Interviewer: The target is a DUF4920 domain-containing protein from Sphingobacteriaceae.

Target sequence: MKRNLLYIFFLSLTILSCTDRKKIRLHGFNNFKGVVLGDSVVNNNVRDLSAMLDLVQGGDREKVTIKGRVDNVAKDGANWLTIKLPNNDLMKVNFEDNNFSVPKDIKGKTVVLKGMAKADVLNIAQQKEIAQQIGLSKNAIDSIKSPKRIISFDAKGMVIL

Starting minibinder: SNFTPEEQKIVDKLRTFFETEEDSDKGFIVFSVMLDVFQREGMDKLEAELIKLFKKFQARVPN

A model of the two together, with the target as the first chain:
Amino acid sequence: MKRNLLYIFFLSLTILSCTDRKKIRLHGFNNFKGVVLGDSVVNNNVRDLSAMLDLVQGGDREKVTIKGRVDNVAKDGANWLTIKLPNNDLMKVNFEDNNFSVPKDIKGKTVVLKGMAKADVLNIAQQKEIAQQIGLSKNAIDSIKSPKRIISFDAKGMVIL
Amino acid sequence: SNFTPEEQKIVDKLRTFFETEEDSDKGFIVFSVMLDVFQREGMDKLEAELIKLFKKFQARVPN
């Protein structure tokens, strides 16, 4: 009996917060005319995309919100896309648990992504193994002299602008 | 971008190669390693290596 007024108040507050957040998003994100997929994304701690290039430790995930341009989208409704980083490397964005399907028609659009960033480090031996399996020339294999960072992102939410 | 239009065409061919890989994470790793190698060795050498790979793995290359 009992908690119905609090439930209605809490639901109303949630609805008002959603409405207020939508209004605030429109004012605070005046250029955000976006589709929200997955977890909500707030524009008050969006990190510059170059922050992905500063990840230095493989295996560790960093919670972050970033804004970037979609480079390409996986075909056939598979749930990943790529973002071009400032150094022209690509970052693969996976949508963990497939809570939503990524639209196929967003190549070139700007998105805001909330999730977990990760850098994996391939040592020289790992890179050479890959190069050998592909069948690259000896010169190409011998050119591998340093570790390589592979940056990926597990997205929990996305706004398509 | 750091790529000329001609270099972008080569990168797009490489992208197509990794997108046909069943394991997209593995394909992306392969793409990233190859791109890094040939940014050092020269993007014209990447095209030559892609031609060799296309001849070797024709079933893995779209048209």

Designer: All structures and binding effects here are computed from modelled interfaces, not measured.

Interviewer: The first candidate has S32->W and V33->T. Binder S32 grazes target K148 and I150, while V33 packs against target Q127 and I130. Does predicted affinity go up or down?

Designer: Down, sharply, and no reliable pose emerges. Tryptophan may crowd the interface, or threonine may weaken a hydrophobic contact.

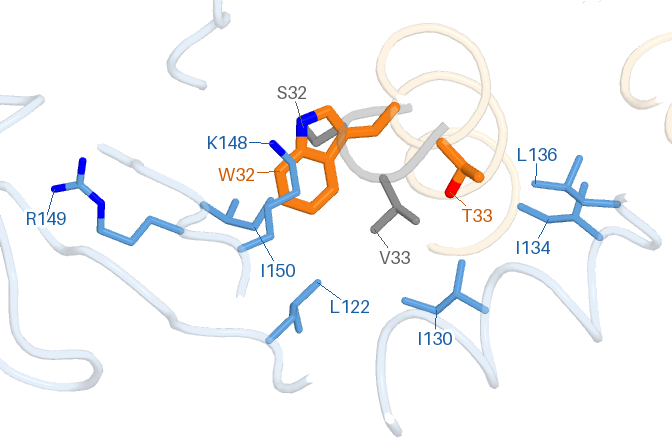
S32->W and V33->T overlaid on the earlier pose near target I130, K148 and I150, with old side chains gray, new ones orange and target residues blue. The close-ups each come from a single predicted structure, whose polar contacts are dashed; the description keeps to bonds found in a majority of the models.

Interviewer: Binder E19 hydrogen-bonds to target N72. Is predicted binding enhanced by E19->F?

Designer: No, diminished. F19 rests against target W80, but that apparently fails to repay the loss of a polar contact.

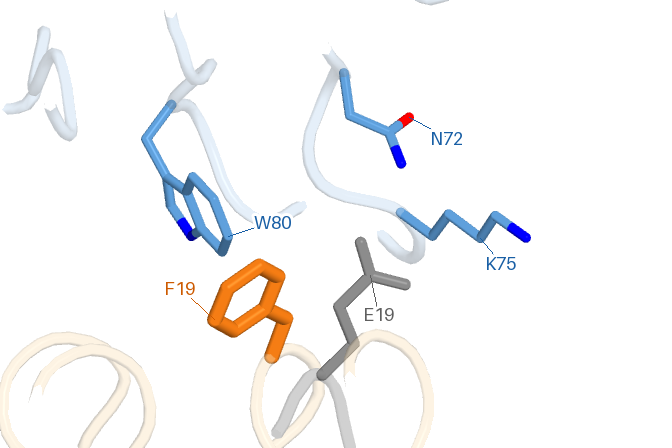
E19->F beside target N72, K75 and W80.

Interviewer: Binder E41 lies against target S143. Does E41->D gain or lose affinity?

Designer: It is predicted to lose affinity. The charge is unchanged, and without a dependable pose the cause is unclear.

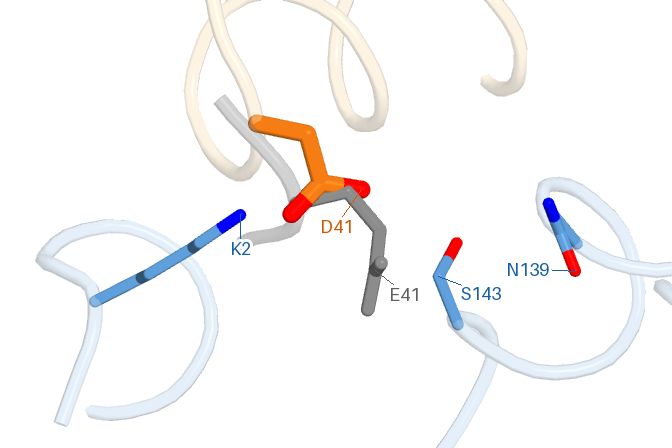
E41->D near target N139 and S143.

Interviewer: Binder E19 bonds to target N72, and D25 forms a salt bridge with target K92. What do E19->K and D25->S do to affinity?

Designer: They reduce it in the prediction, leaving the pose uncertain. Removing two acids and adding a lysine probably suits this lysine-bearing surface poorly.

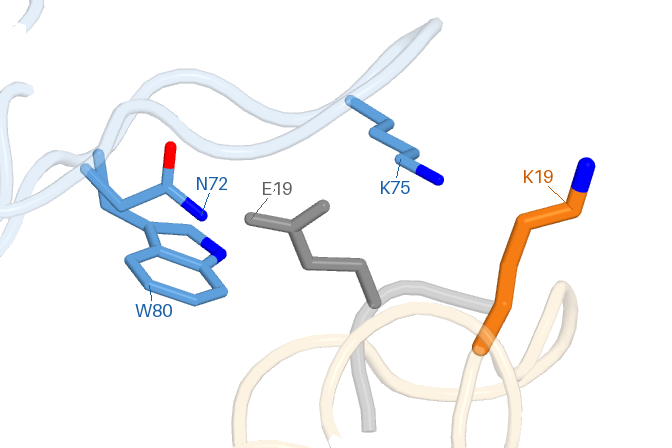
E19->K near target N72, K75 and W80.

Interviewer: Next come N2->D, M34->I, F57->H and R60->K. Binder N2 brushes target N88, M34 packs against target I134 and L136, and the other two lack steady partners. Is there a gain or a loss?

Designer: A predicted gain, and this becomes the baseline. D2 forms a salt bridge with target K84, I34 keeps the I134 contact, and H57 and K60 remain unengaged. The new charge pair may help, but no mutation is isolated.

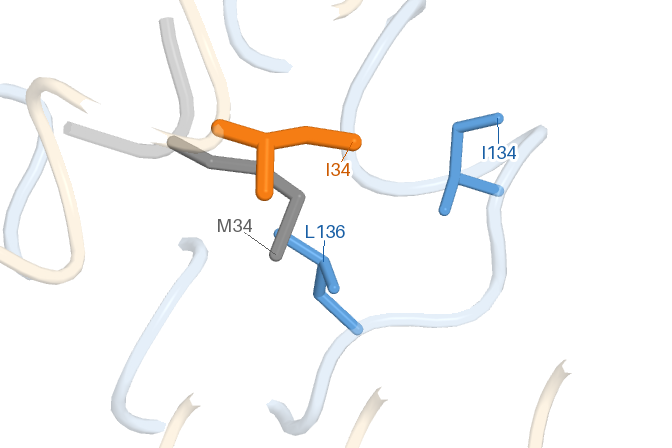
M34->I beside target I134 and L136.

Interviewer: D2->N removes that bridge, and E41->Q changes the residue against target S143. Up or down?

Designer: Neither direction, the prediction suggests, so the baseline stays. N2 hydrogen-bonds to target N88, while Q41 bonds to the backbone of target N139 and touches A140. These contacts may offset the lost bridge.

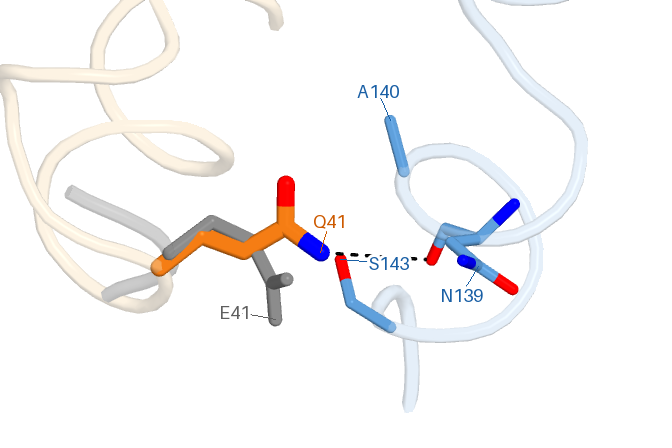
E41->Q with target N139, A140 and S143.

Interviewer: Consider E19->T, I29->M, S32->Y and Q39->S. Binder E19 now touches target A74 and W80, and I29 touches L122 and I150. S32 and Q39 only skim target K148 and N88, respectively. Is binding enhanced?

Designer: No, predicted binding is greatly diminished. T19 keeps W80, M29 keeps both partners, and S39 has none. Y32 packs against target L90 and I150 and bonds to the L90 backbone, but the pose shifts and binder F28 loses L90. Both candidates with a large ring at 32 fare badly, hinting at limited room, though each carries other mutations.

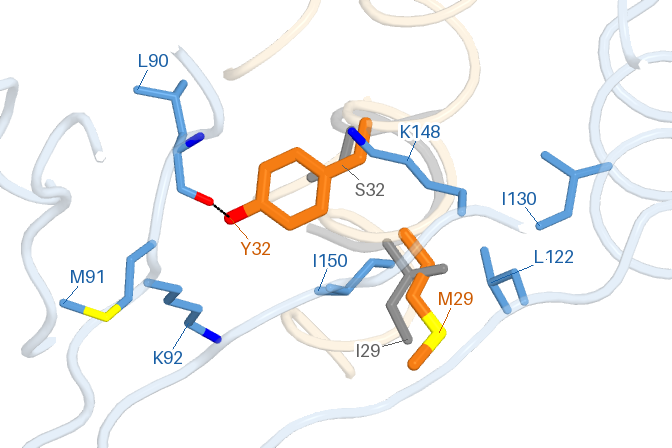
I29->M and S32->Y among target L90, L122 and I150.

Interviewer: Binder E41 still meets target S143, and Q58 has no regular partner. Do E41->N and Q58->M gain or lose affinity?

Designer: They gain a great deal of predicted affinity, and both are carried forward. N41 hydrogen-bonds to S143, and M58 nestles against target N72, V73, A74 and W80. The pose shifts, bringing binder I10 onto target L136 and binder K13 and L14 onto I134, while the salt bridges from D2 and R15 disappear. Broader hydrophobic burial plausibly outweighs those losses.

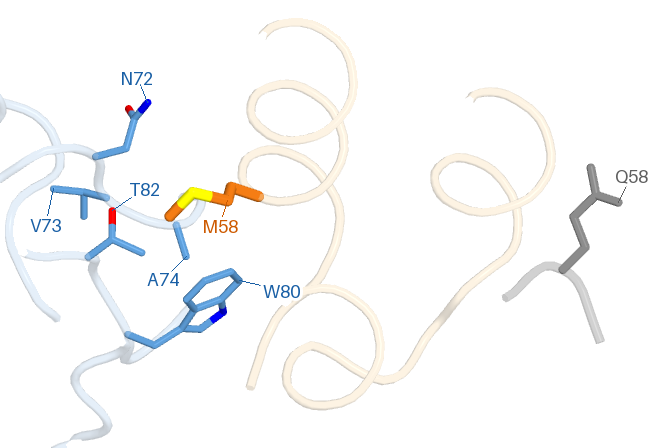
Q58->M by target N72, V73, A74 and W80, with the old binder overlaid on the new pose.

Interviewer: Binder I34 now sits against target I130, A131 and I134, and P62 is at the edge of target A78 and W80. What do I34->R and P62->W do?

Designer: They reduce predicted affinity severely, and no convincing pose is found. Burying arginine's charge in a hydrophobic patch is a likely cost, although the tryptophan may contribute.

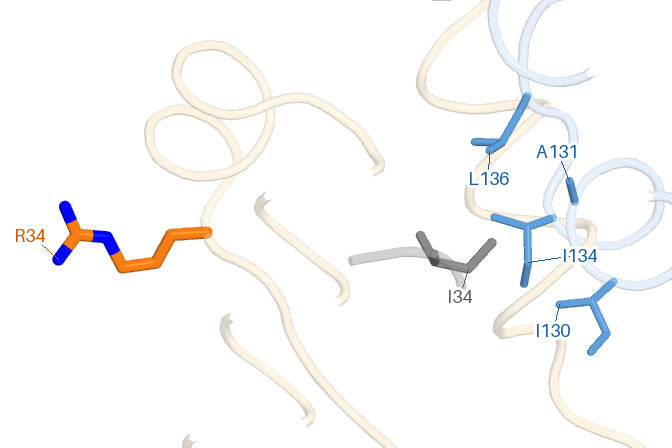
I34->R overlaid on the earlier pose, near target I130, A131, I134 and L136.

Interviewer: And does P62->G alone, at that same edge, lose or gain affinity?

Designer: It gains in the prediction and joins the baseline. G62 only grazes target K75 and W80, so contacts don't explain it. Glycine may let the binder's tail settle more easily.

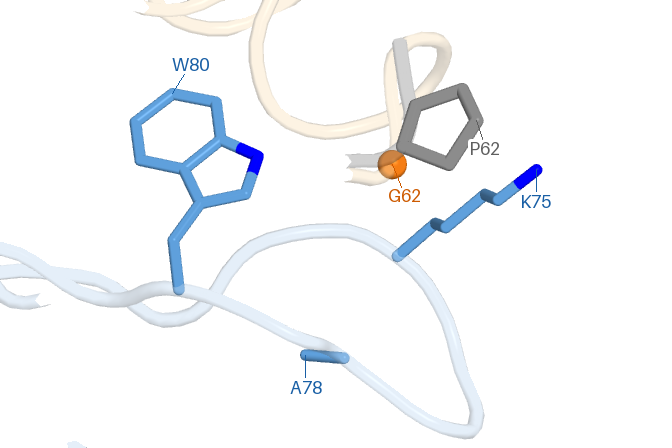
P62->G near target K75, A78 and W80.

Interviewer: Binder F28 packs against target L90, M91, K92 and I150, while V61 brushes A74, K75 and W80. Which way do F28->Y and V61->A push affinity?

Designer: Neither way, by prediction, so they aren't kept. Y28 retains the packing and adds hydrogen bonds to the target backbone at L90, K92 and I151, while A61 stays peripheral. Those bonds may merely repay the cost of stripping water from the hydroxyl.

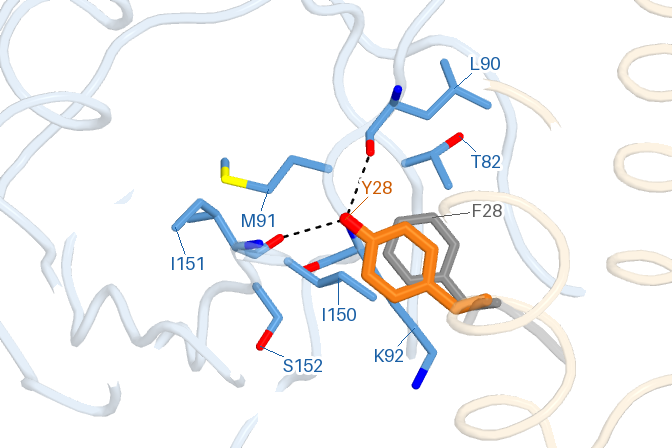
F28->Y among target L90, M91, K92, I150 and I151.

Interviewer: Now V33->I, V37->L, F38->Y and G62->P. On the target, V33 touches Q127 and I130, V37 touches L136, A140 and I144, F38 touches L136, and G62 skims K75 and W80. Is binding enhanced?

Designer: No, it is modelled as essentially unaltered, and the baseline stands. I33 additionally reaches target L122 and K148, Y38 keeps L136, and P62 remains marginal. However, L37 loses A140, and binder I34 loses its packing on target I130, A131 and I134. Gains and losses seem to cancel.

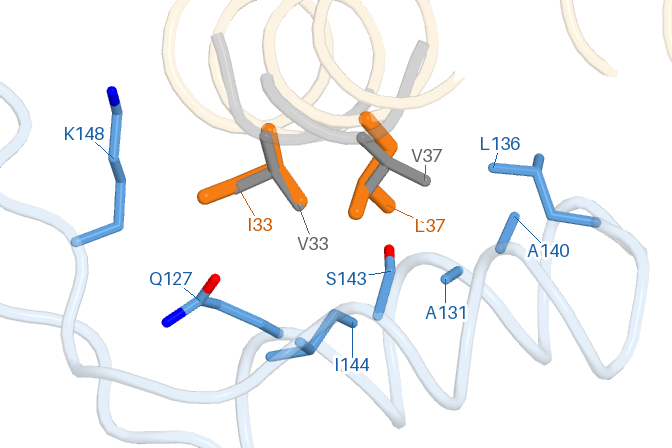
V33->I and V37->L near target Q127, L136, A140, I144 and K148.

Interviewer: Take V30->T, I34->R, F38->A and N63->R. Binder V30, I34 and F38 cover target I130, A131, I134 and L136, and N63 touches W80. Gain or loss?

Designer: A large predicted loss, with no trustworthy pose. Three hydrophobic side chains become polar, charged or small, probably undoing that patch. Arginine at 34 again accompanies a steep drop, though never alone.

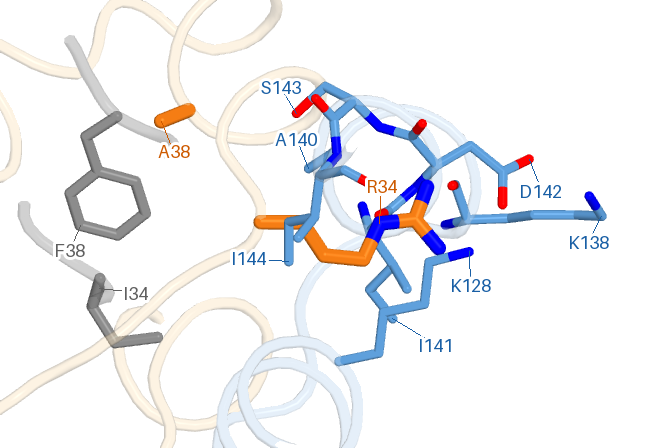
I34->R and F38->A overlaid on the earlier pose, near target A140, I141 and I144.

Interviewer: Binder H57 makes no lasting contact with the target. What does H57->W do to affinity?

Designer: It raises predicted affinity and enters the baseline. W57 packs against target W80, likely because the larger ring system can reach it and bury more surface. Binder F54 also gains target L90, S32 gains I150, and D36 forms a salt bridge with K148.

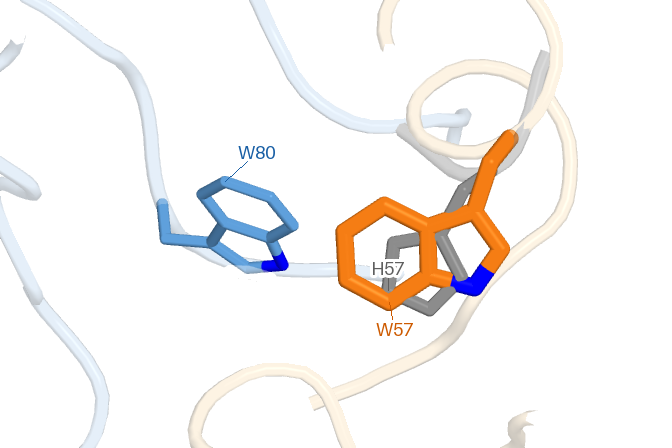
H57->W beside target W80.

Interviewer: Next are L14->P, F38->Y, M58->Q and A59->L. Binder L14 touches target I134, and F38 touches L136. M58 packs against target N72, V73, W80 and T82 and shares a backbone hydrogen bond with K75, which A59 brushes. Is affinity lost or gained?

Designer: Much is lost in the prediction. None of the new residues holds a steady contact. Proline probably disrupts the first helix, and glutamine gives up methionine's hydrophobic fit. Y38 appeared earlier in a neutral candidate, making it a weaker suspect.

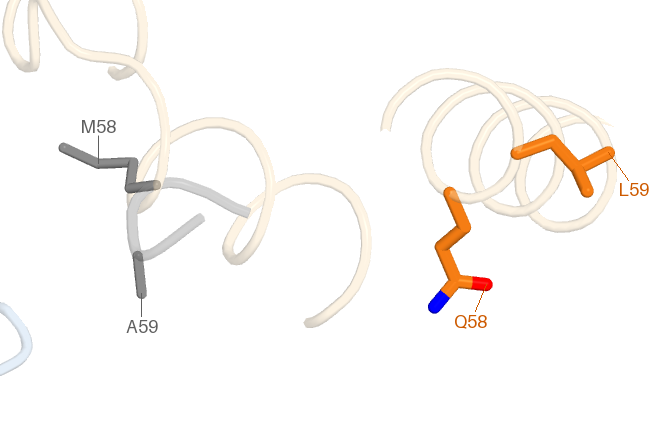
M58->Q and A59->L, with the old binder overlaid on the new pose and no target residue close enough to draw.

Interviewer: What about V30->Y, W57->I, K60->E and V61->W? Binder V30 touches target I130, W57 and V61 touch W80, and K60's backbone bonds to K75. Up or down?

Designer: Predicted affinity goes down. Y30 keeps I130 and adds a hydrogen bond to target Q133, but I57 and E60 are disengaged and W61 hardly reaches W80. The loosened hold around W80 seems the likeliest cause.

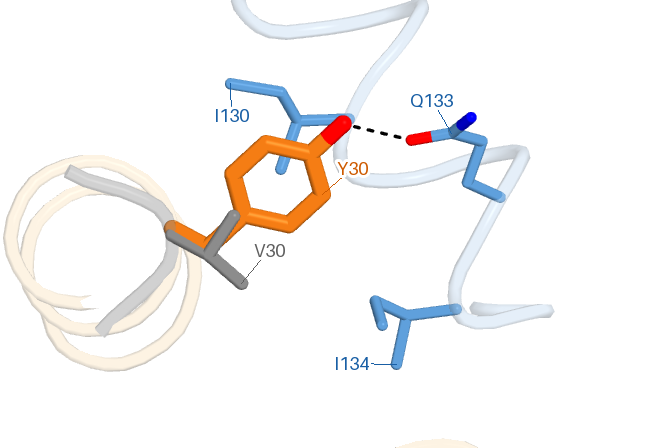
V30->Y beside target I130, Q133 and I134.

Interviewer: Binder N41 hydrogen-bonds to target S143. Is binding enhanced by N41->Q?

Designer: No, predicted binding is essentially unaltered, so N41 stays. Q41 trades the bond for packing against target A140 and S143. That suggests the bond is dispensable, and that M58 mattered more when it arrived with N41.

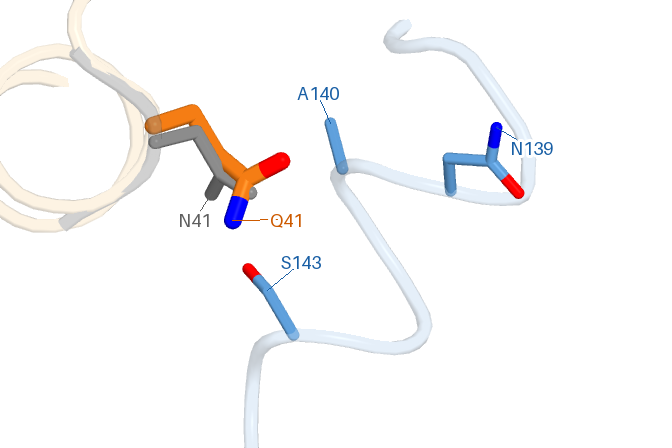
N41->Q with target N139, A140 and S143.

Interviewer: Which design is best overall?

Designer: The baseline carrying N2->D, M34->I, E41->N, F57->W, Q58->M, R60->K and P62->G. It has a confident modelled interface and is predicted to bind far better than the start.

Final sequence: SDFTPEEQKIVDKLRTFFETEEDSDKGFIVFSVILDVFQRNGMDKLEAELIKLFKKWMAKVGN

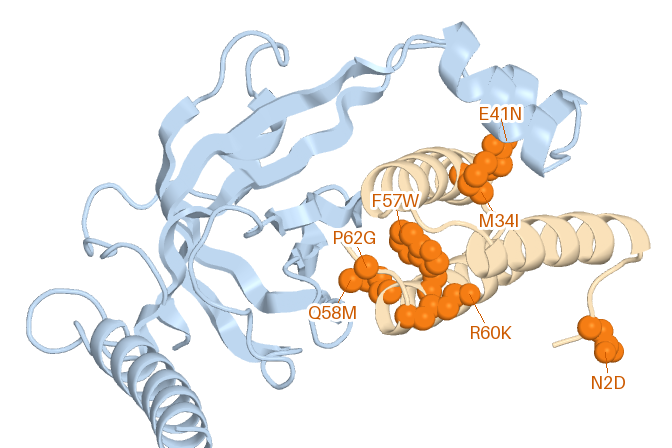
The final complex, with the target pale blue, the binder pale orange and side chains that differ from the start as orange spheres.

Interviewer: What does this target want from a binder?

Designer: The predictions favor hydrophobic cover of three regions. The target's surface around I130, I134, L136 and I144 takes nonpolar side chains at binder positions 10, 14, 30, 33, 34, 37 and 38. Target L90 and I150 take an aromatic at 28, supported by binder I29, F31 and F54. The region around target W80 favors tryptophan at 57 and methionine at 58, with glycine at 62 in the tail.

The predictions also favor keeping binder D25 and D36 opposite target K92 and K148, with either asparagine or glutamine at 41. Phenylalanine at 19 and aspartate at 41 each lowered predicted affinity alone in the starting design. On evidence from combined mutations, avoid large rings at 32, arginine at 34, proline at 14 and changes that loosen the packing on target W80.